# Mutating a minibinder against the minor curlin subunit

The target is the minor curlin subunit of Escherichia coli O157:H7: AGYDLANSEYNFAVNELSKSSFNQAAIIGQAGTNNSAQLRQGGSKLLAVVAQEGSSNRAKIDQTGDYNLAYIDQAGSANDASISQGAYGNTAMIIQKGSGNKANITQYGTQKTAIVVQRQSQMAIRVTQR

The starting design is a 66-residue minibinder: EKKAAEVDVDDDDDDDDFVPLVDAFMAYGELYEELRRLPRSDSPELLVKRFKIAGELARKLAESNF

Predicted complex (target, then binder):
Amino acid sequence: AGYDLANSEYNFAVNELSKSSFNQAAIIGQAGTNNSAQLRQGGSKLLAVVAQEGSSNRAKIDQTGDYNLAYIDQAGSANDASISQGAYGNTAMIIQKGSGNKANITQYGTQKTAIVVQRQSQMAIRVTQR
Amino acid sequence: EKKAAEVDVDDDDDDDDFVPLVDAFMAYGELYEELRRLPRSDSPELLVKRFKIAGELARKLAESNF
Repeated sequence: AGYDLANSEYNFAVNELSKSSFNQAAIIGQAGTNNSAQLRQGGSKLLAVVAQEGSSNRAKIDQTGDYNLAYIDQAGSANDASISQGAYGNTAMIIQKGSGNKANITQYGTQKTAIVVQRQSQMAIRVTQR
Repeated sequence: EKKAAEVDVDDDDDDDDFVPLVDAFMAYGELYEELRRLPRSDSPELLVKRFKIAGELARKLAESNF
């Protein structure tokens, strides 16, 4: 997870964002088995971070537009997280601790913020911001 | 048994551009208000600030028992 490593994915992301030359950063940290992360970035000033610990966690981030920030932190097993962002200025964070949780964040509008935290198991949530 | 929720925010009638979403609880504070008041994130300094505040809020929500 981004909080558990010496150079955690979160701290690395903060450093990248601080650079005057920052444009796109895709940061993936995986520990365990069969974790999957898919990141796609089309645009400028985009940050995508995935930190996975455990087994069979799946993360997907699809970013278009500009100035969008996405962060997925999965610790457990069989968690499924998806973030899709467009337009600009959006922030999305998904934190899943437990097993079999599912979260989807889709941000069509501008300057929207969504933070999903699932600490139990078999929980599902879908967030759409227009 | 699965627990499911769906949240749909209609931007046309809403002045707020933030919906804090967490399972089974809602927790707001000065961090939420600080995040909501940030100007548009079109500078590096604001990107870092937005990411840090949102991250801290996410951590606090992950640790709370609401």

The site centers on the target's β-strands, including Lys112 to Gln118 and Met123 to Gln129, with neighboring loops and a helical stretch from Asn7 to Ser18. It offers hydrophobic side chains, polar groups and backbone for hydrogen bonding.

All structures and binding outcomes here come from a structure prediction model, and none was measured. Each variant is built on and compared with the template, the best design so far.

## Variant 1

Binder Ser41 to Ile, Arg59 to Leu, Ala62 to Gln and Asn65 to Val leave the calculation indifferent, so the starting design remains the template. Positions 41 and 65 lie in loops, and 59 and 62 in the second helix. Neither design is placed confidently on the target, leaving no contacts to interpret.

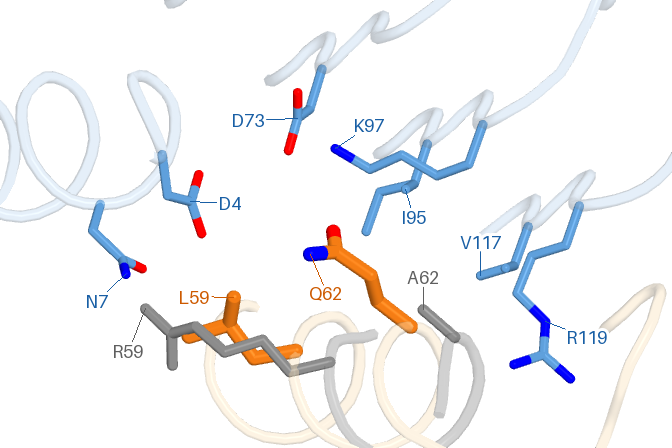
Binder Ala62 to Gln and Arg59 to Leu, with old side chains in gray, new ones in orange, and target residues including Asn7, Ile95 and Lys97 in blue. Here and below, any dashes link polar atoms that lie close in one sampled model; the text goes by what most predictions agree on, which may be fewer bonds.

## Variant 2

Binder Phe18 to Val and Asp42 to Asn are slightly favored by the calculation, and both enter the template. A defined binding mode now appears. Val18, in the binder's second strand, rests against target Thr113. The binder's loop residue Asn42 lies against target Tyr67 and Tyr88, with a backbone hydrogen bond to Tyr67. A smaller strand residue and an uncharged loop residue may both help, but this comparison cannot separate them.

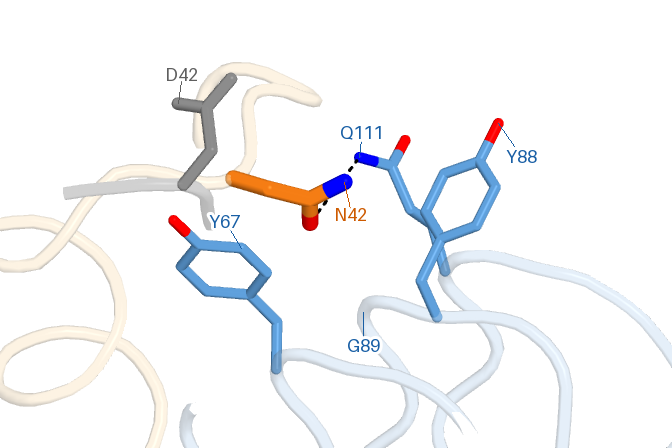
Binder Asp42 to Asn, with target Tyr67, Tyr88, Gly89 and Gln111.

## Variant 3

Binder Ala62 to Ile is favored and carried forward. In the second helix, alanine touches target Ile95 and makes a backbone hydrogen bond to target Lys97. Isoleucine keeps the Ile95 contact, reaches target Tyr3 and Asp4, and bonds through backbone to target Arg119 instead. Binder Arg59 also gains a salt bridge with target Asp4. The larger hydrophobic side chain plausibly helps by engaging the target's N-terminal segment.

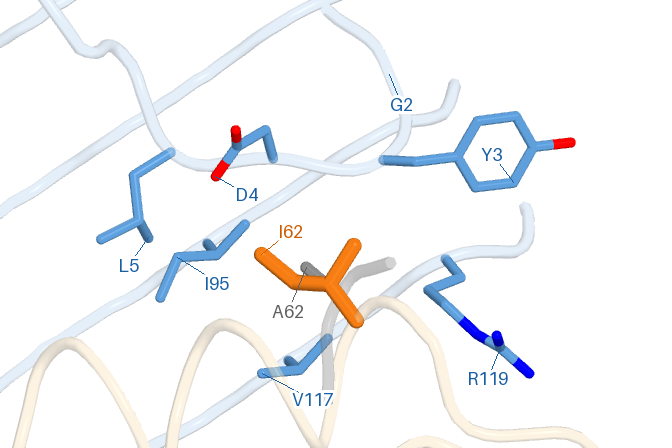
Binder Ala62 to Ile, with target Tyr3, Asp4, Ile95 and Arg119.

## Variant 4

With binder Val7 to Leu, Asp8 to Thr, Pro20 to Val and Ile62 back to Ala, the design is favored by the calculation and becomes the template.

In the binder's first strand, Leu7 extends backbone pairing from target Arg126 to Ala124 as well, and Thr8 settles against Arg126, which aspartate only grazed. In the second strand, Val20 meets target Ile115 more fully than proline did. Threonine and valine suit β-strands far better than aspartate and proline, so more regular strands are a likely explanation.

Binder Ala62 keeps target Ile95 but gives up Tyr3, Asp4 and Arg119. The design now differs from variant 2 only by the three strand mutations, which supports them as a group.

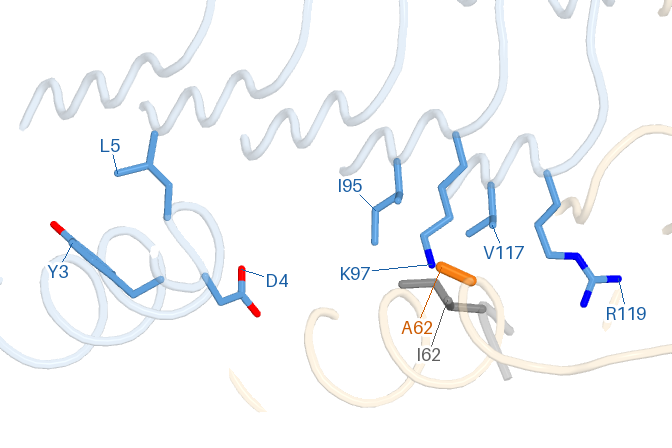
Binder Ile62 to Ala, with target Tyr3, Asp4, Ile95 and Lys97.

## Variant 5

Binder Asp11 to Asn, Leu21 to Ala, Ile53 to Leu and Gly55 to Ala are disfavored together and dropped. Strand positions 11 and 21 keep their backbone pairing, though Asn11 loses contact with target Gln129. Ala21 gains target Ile125, helical Ala55 sits more firmly on target Tyr10 and Met93, and position 53 still has no steady partner. Meanwhile, binder Arg40 and Asn42 lose hydrogen bonds to target Gln111. The losses may outweigh the gains, but no single mutation can be blamed.

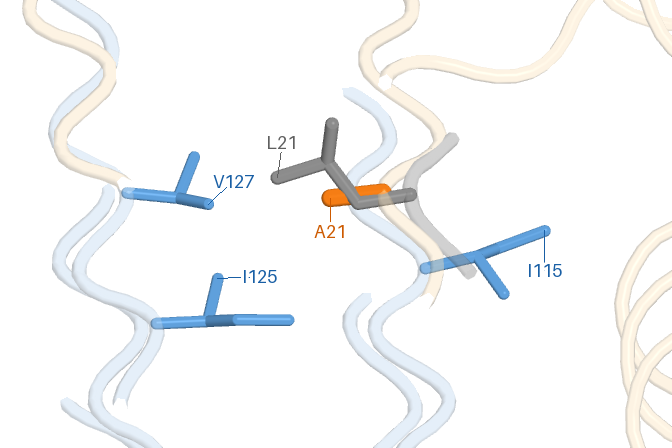
Binder Leu21 to Ala, with target Ile115, Ile125 and Val127.

## Variant 6

Binder Leu47 to Met is neither favored nor disfavored, so leucine stays. From the second helix, leucine touches target Tyr67, while the longer, flexible methionine also reaches target Leu17, Lys45 and Leu69. A wider reach need not improve predicted binding.

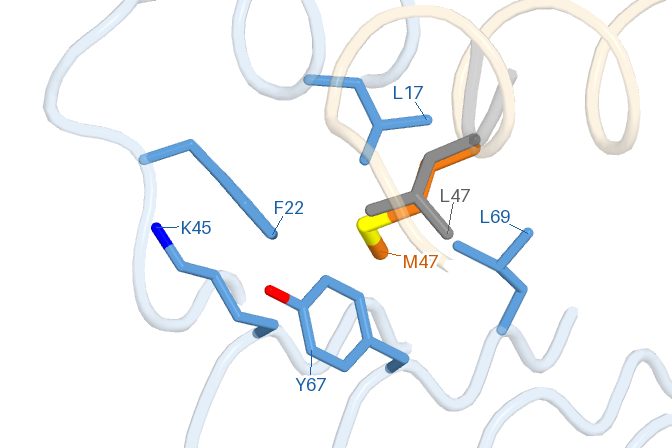
Binder Leu47 to Met, with target Leu17, Lys45, Tyr67 and Leu69.

## Variant 7

Binder Leu7 to Val, Asp23 to Tyr, Ala54 to Pro and Phe66 to Thr are strongly disfavored by the calculation. The binder can no longer be placed reliably, and the template stands.

In the template, binder loop residue Asp23 pairs with the backbone of target Val117 and hydrogen bonds to the backbone of target Arg119 and Gln120. Bulky tyrosine is unlikely to reproduce that fit. Proline could also distort the second helix, where binder Ala54 meets target Met93.

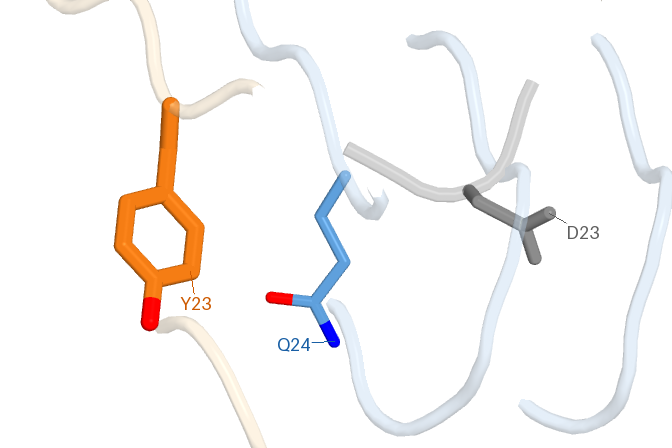
Binder Asp23 to Tyr, with the old binder laid onto the new pose and target Gln24 drawn.

## Variant 8

Binder Asp10 to Glu and Asp11 to Asn give a disfavored design, which is set aside. In the first strand, Glu10 retains the salt bridge to target Arg130, while Asn11 keeps its backbone pairing and adds a hydrogen bond to target Gln129. These local contacts do not explain the result. Asn11 also appears in variant 5, hinting that the negative charge matters, though it changes alone in neither.

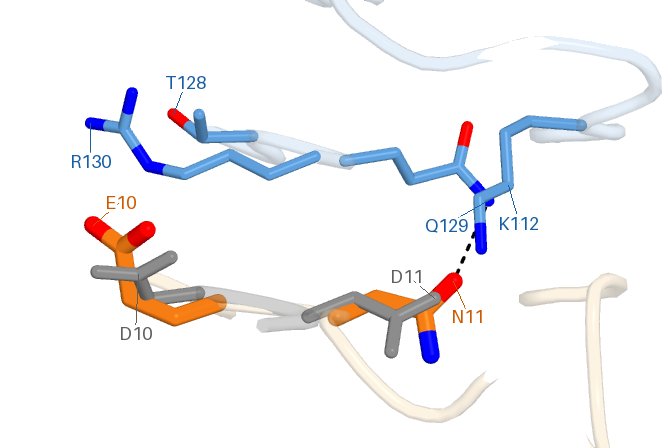
Binder Asp10 to Glu and Asp11 to Asn, with target Lys112, Thr128, Gln129 and Arg130.

## Variant 9

Given binder Lys2 to Ala, Asp23 to Gln, Asn42 to Asp and Gly55 to Val, the calculation heavily disfavors the design, and the template is kept. No dependable complex emerges. Binder Lys2 has no steady contact to lose, but glutamine may be too long for the hydrogen bonds of binder Asp23. Position 42 regains a charge beside target Tyr67 and Gln111, and Val55 may crowd target Tyr10 and Met93.

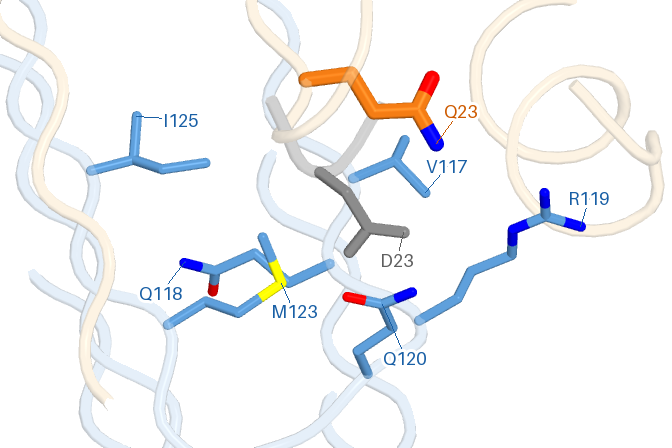
Binder Asp23 to Gln, with target Val117, Arg119, Gln120 and Met123.

## Variant 10

Binder Val18 to His, Leu47 to Ile, Phe51 to Tyr and Ala58 to Met are sharply disfavored and discarded, with the binding mode left uncertain.

In the template, binder Phe51 nestles between the target's helix (Tyr10, Ala13, Val14, Leu17) and its sheet (Leu47, Leu69, Tyr71, Met93). Burying a hydroxyl in this largely hydrophobic pocket could be costly. Methionine may also overfill the space where binder Ala58 meets target Ile95, though the individual effects are unresolved.

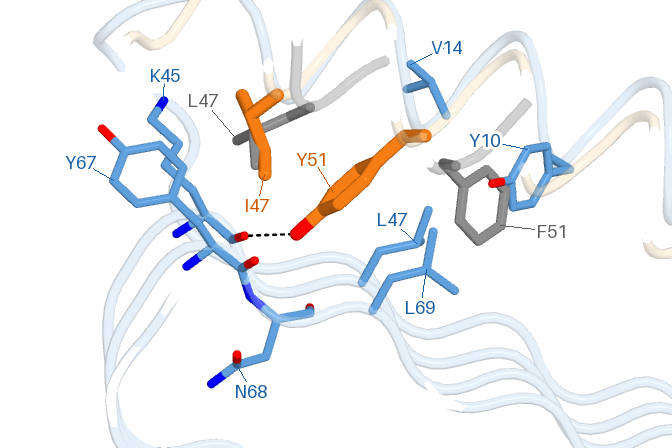
Binder Phe51 to Tyr and Leu47 to Ile, with target Tyr10, Val14, Tyr67 and Leu69.

## Variant 11

Binder Ala4 to Tyr makes little difference to the calculation and is not adopted. This loop position keeps its contact with target Gln122 and adds target Lys102. The ring may be too exposed to contribute much.

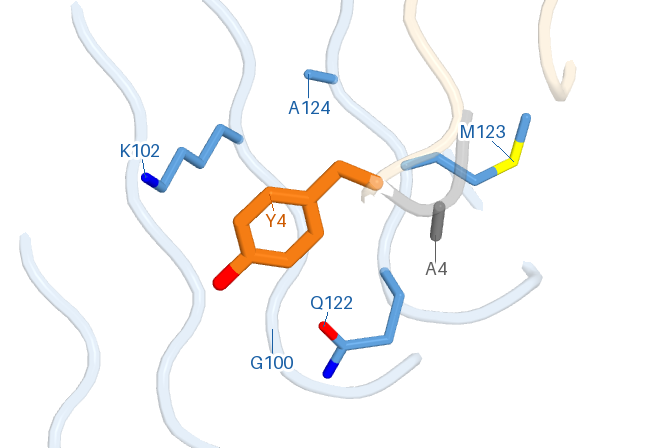
Binder Ala4 to Tyr, with target Lys102, Gln122 and Ala124.

## Variant 12

The combination of binder Glu6 to Ile, Asp10 to Ser, Asp23 to Tyr and Glu63 to Tyr is strongly disfavored, leaving the template unchanged. The model finds no convincing placement. Serine cannot form the salt bridge between binder Asp10 and target Arg130. Binder Asp23 is again replaced in a design that falls steeply, which suggests that it matters without proving it.

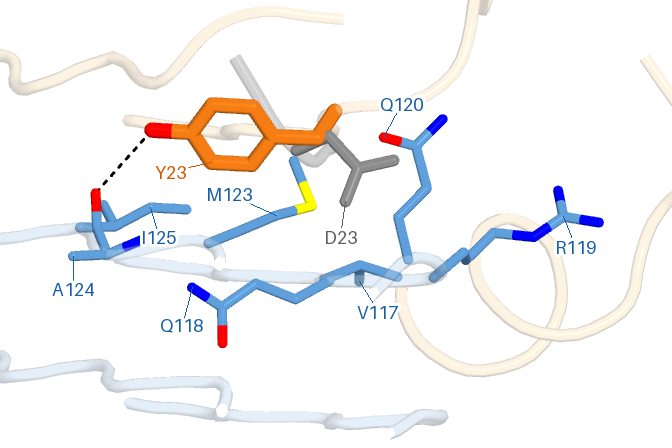
Binder Asp23 to Tyr, with target Val117, Arg119, Gln120 and Met123.

## Variant 13

Reverting binder Leu7 to Val, Thr8 to Asp, Val20 to Pro and Asn42 to Asp is greatly disfavored by the calculation, so the template holds. The reversions remove residues that engage target Ala124, Arg126, Ile115 and Gln111, and no reliable complex remains. Variant 2 has a defined binding mode and differs from this design only by carrying Asn42, suggesting that the neutral amide helps seat the binder.

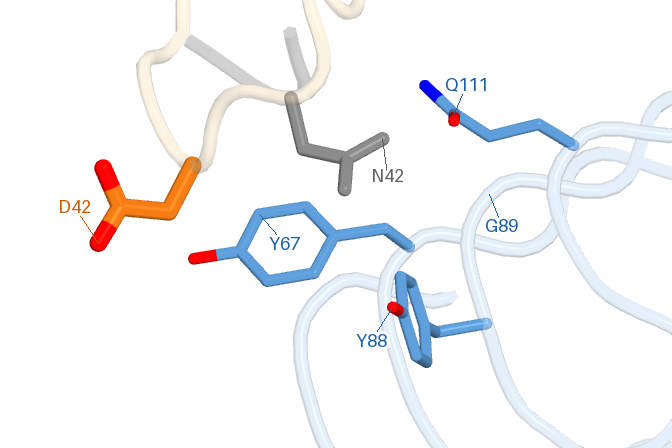
Binder Asn42 to Asp, with target Tyr67, Tyr88, Gly89 and Gln111.

## Variant 14

Binder Arg59 to Lys comes out about level with the template, which keeps arginine. Lysine preserves the hydrogen bond from the second helix to target Asn7 and adds contact with target Tyr10 and Tyr71. Either long, basic side chain appears adequate.

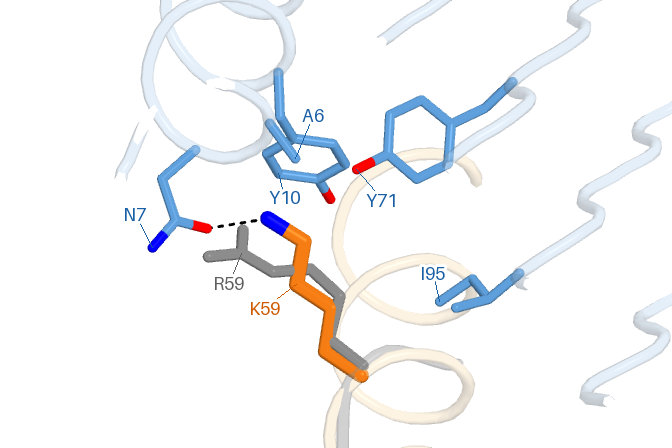
Binder Arg59 to Lys, with target Asn7, Tyr10 and Tyr71.

## Variant 15

Binder Ala4 to Lys, Glu6 to Lys, Arg40 to Lys and Lys52 to Arg are heavily disfavored and not retained. The binder's position becomes uncertain. In the template, these residues touch target Gln122, Ala124, Gln111 and Val14, respectively. Extra positive charge at binder positions 4 and 6 may be unwelcome near target Lys102 and Arg126, though the two conservative swaps could also contribute.

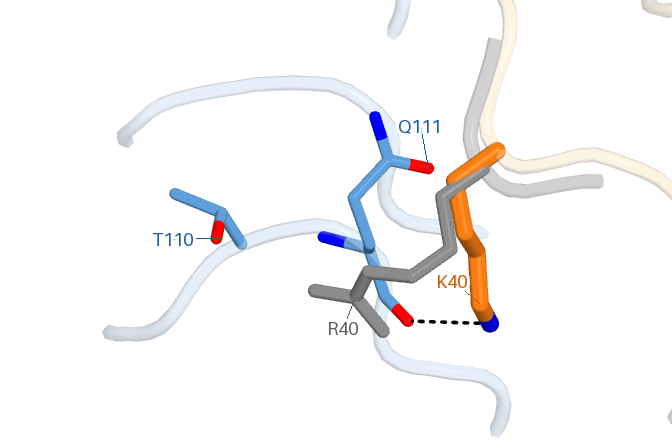
Binder Arg40 to Lys, with target Thr110 and Gln111.

## Variant 16

Binder Val18 to Gln is strongly disfavored by the calculation, and valine stays. This mutation alone leaves the model unable to settle on a complex. Valine lies against target Thr113, between binder residues 17 and 19, which both pair with the target's backbone. Its compact, β-branched shape probably supports that pairing better than flexible, polar glutamine does. The uncertain placement of designs carrying Phe18 or His18 fits this reading.

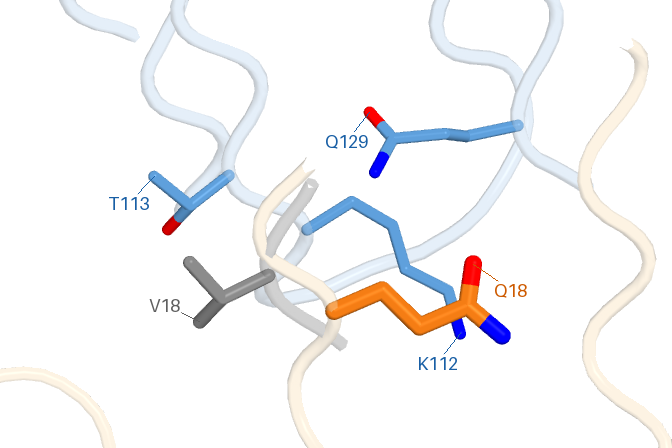
Binder Val18 to Gln, with target Lys112, Thr113 and Gln129.

## The resulting design

The best design overall is variant 4: EKKAAELTVDDDDDDDDVVVLVDAFMAYGELYEELRRLPRSNSPELLVKRFKIAGELARKLAESNF

It carries Val7 to Leu, Asp8 to Thr, Phe18 to Val, Pro20 to Val and Asp42 to Asn. The calculation favors it over the start by a wide margin, with moderate confidence in the predicted interface.

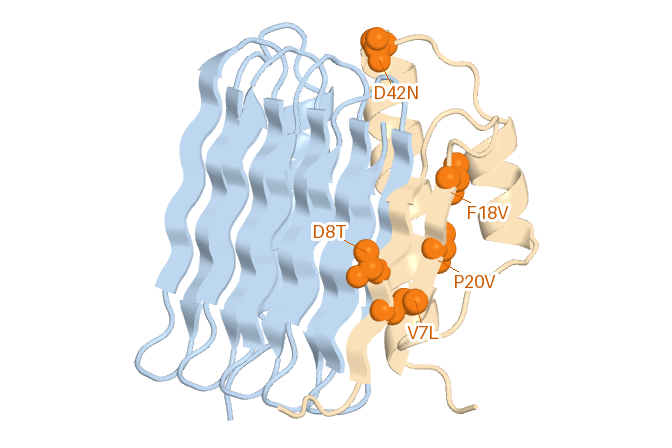
The whole final complex, with the target in pale blue, the binder in pale orange and side chains that differ from the start as orange spheres.

## What this target wants from a binder

The predictions favor backbone pairing along two target segments: binder residues 5 to 11 with target Gln122 to Arg130, and binder residues 17 to 23 with target Thr113 to Val117. Side chains that suit strands are preferred, most clearly binder Val18, with Leu7, Thr8 and Val20 supported as a group.

On the binder's second helix, the favored design places Phe51 in the hydrophobic pocket and small alanines at 54 and 58 against target Met93 and Ile95. Position 47 accepts leucine or methionine, and 59 accepts arginine or lysine. Ile62 is favored on an earlier template but untested with the final strands.

Among polar binder residues, the predictions support neutral Asn42 beside target Tyr67 and Gln111. More tentatively, they favor keeping Asp23 against the target's Arg119 and Gln120 loop, and Asp10 and Asp11 near target Arg130.

The clearest mutation to avoid is binder Val18 to Gln. On evidence from combined mutations only, the predictions also argue against proline in the binder's second strand or second helix, lysines at 4 and 6, tyrosine at 51, and extra bulk at 55 or 58.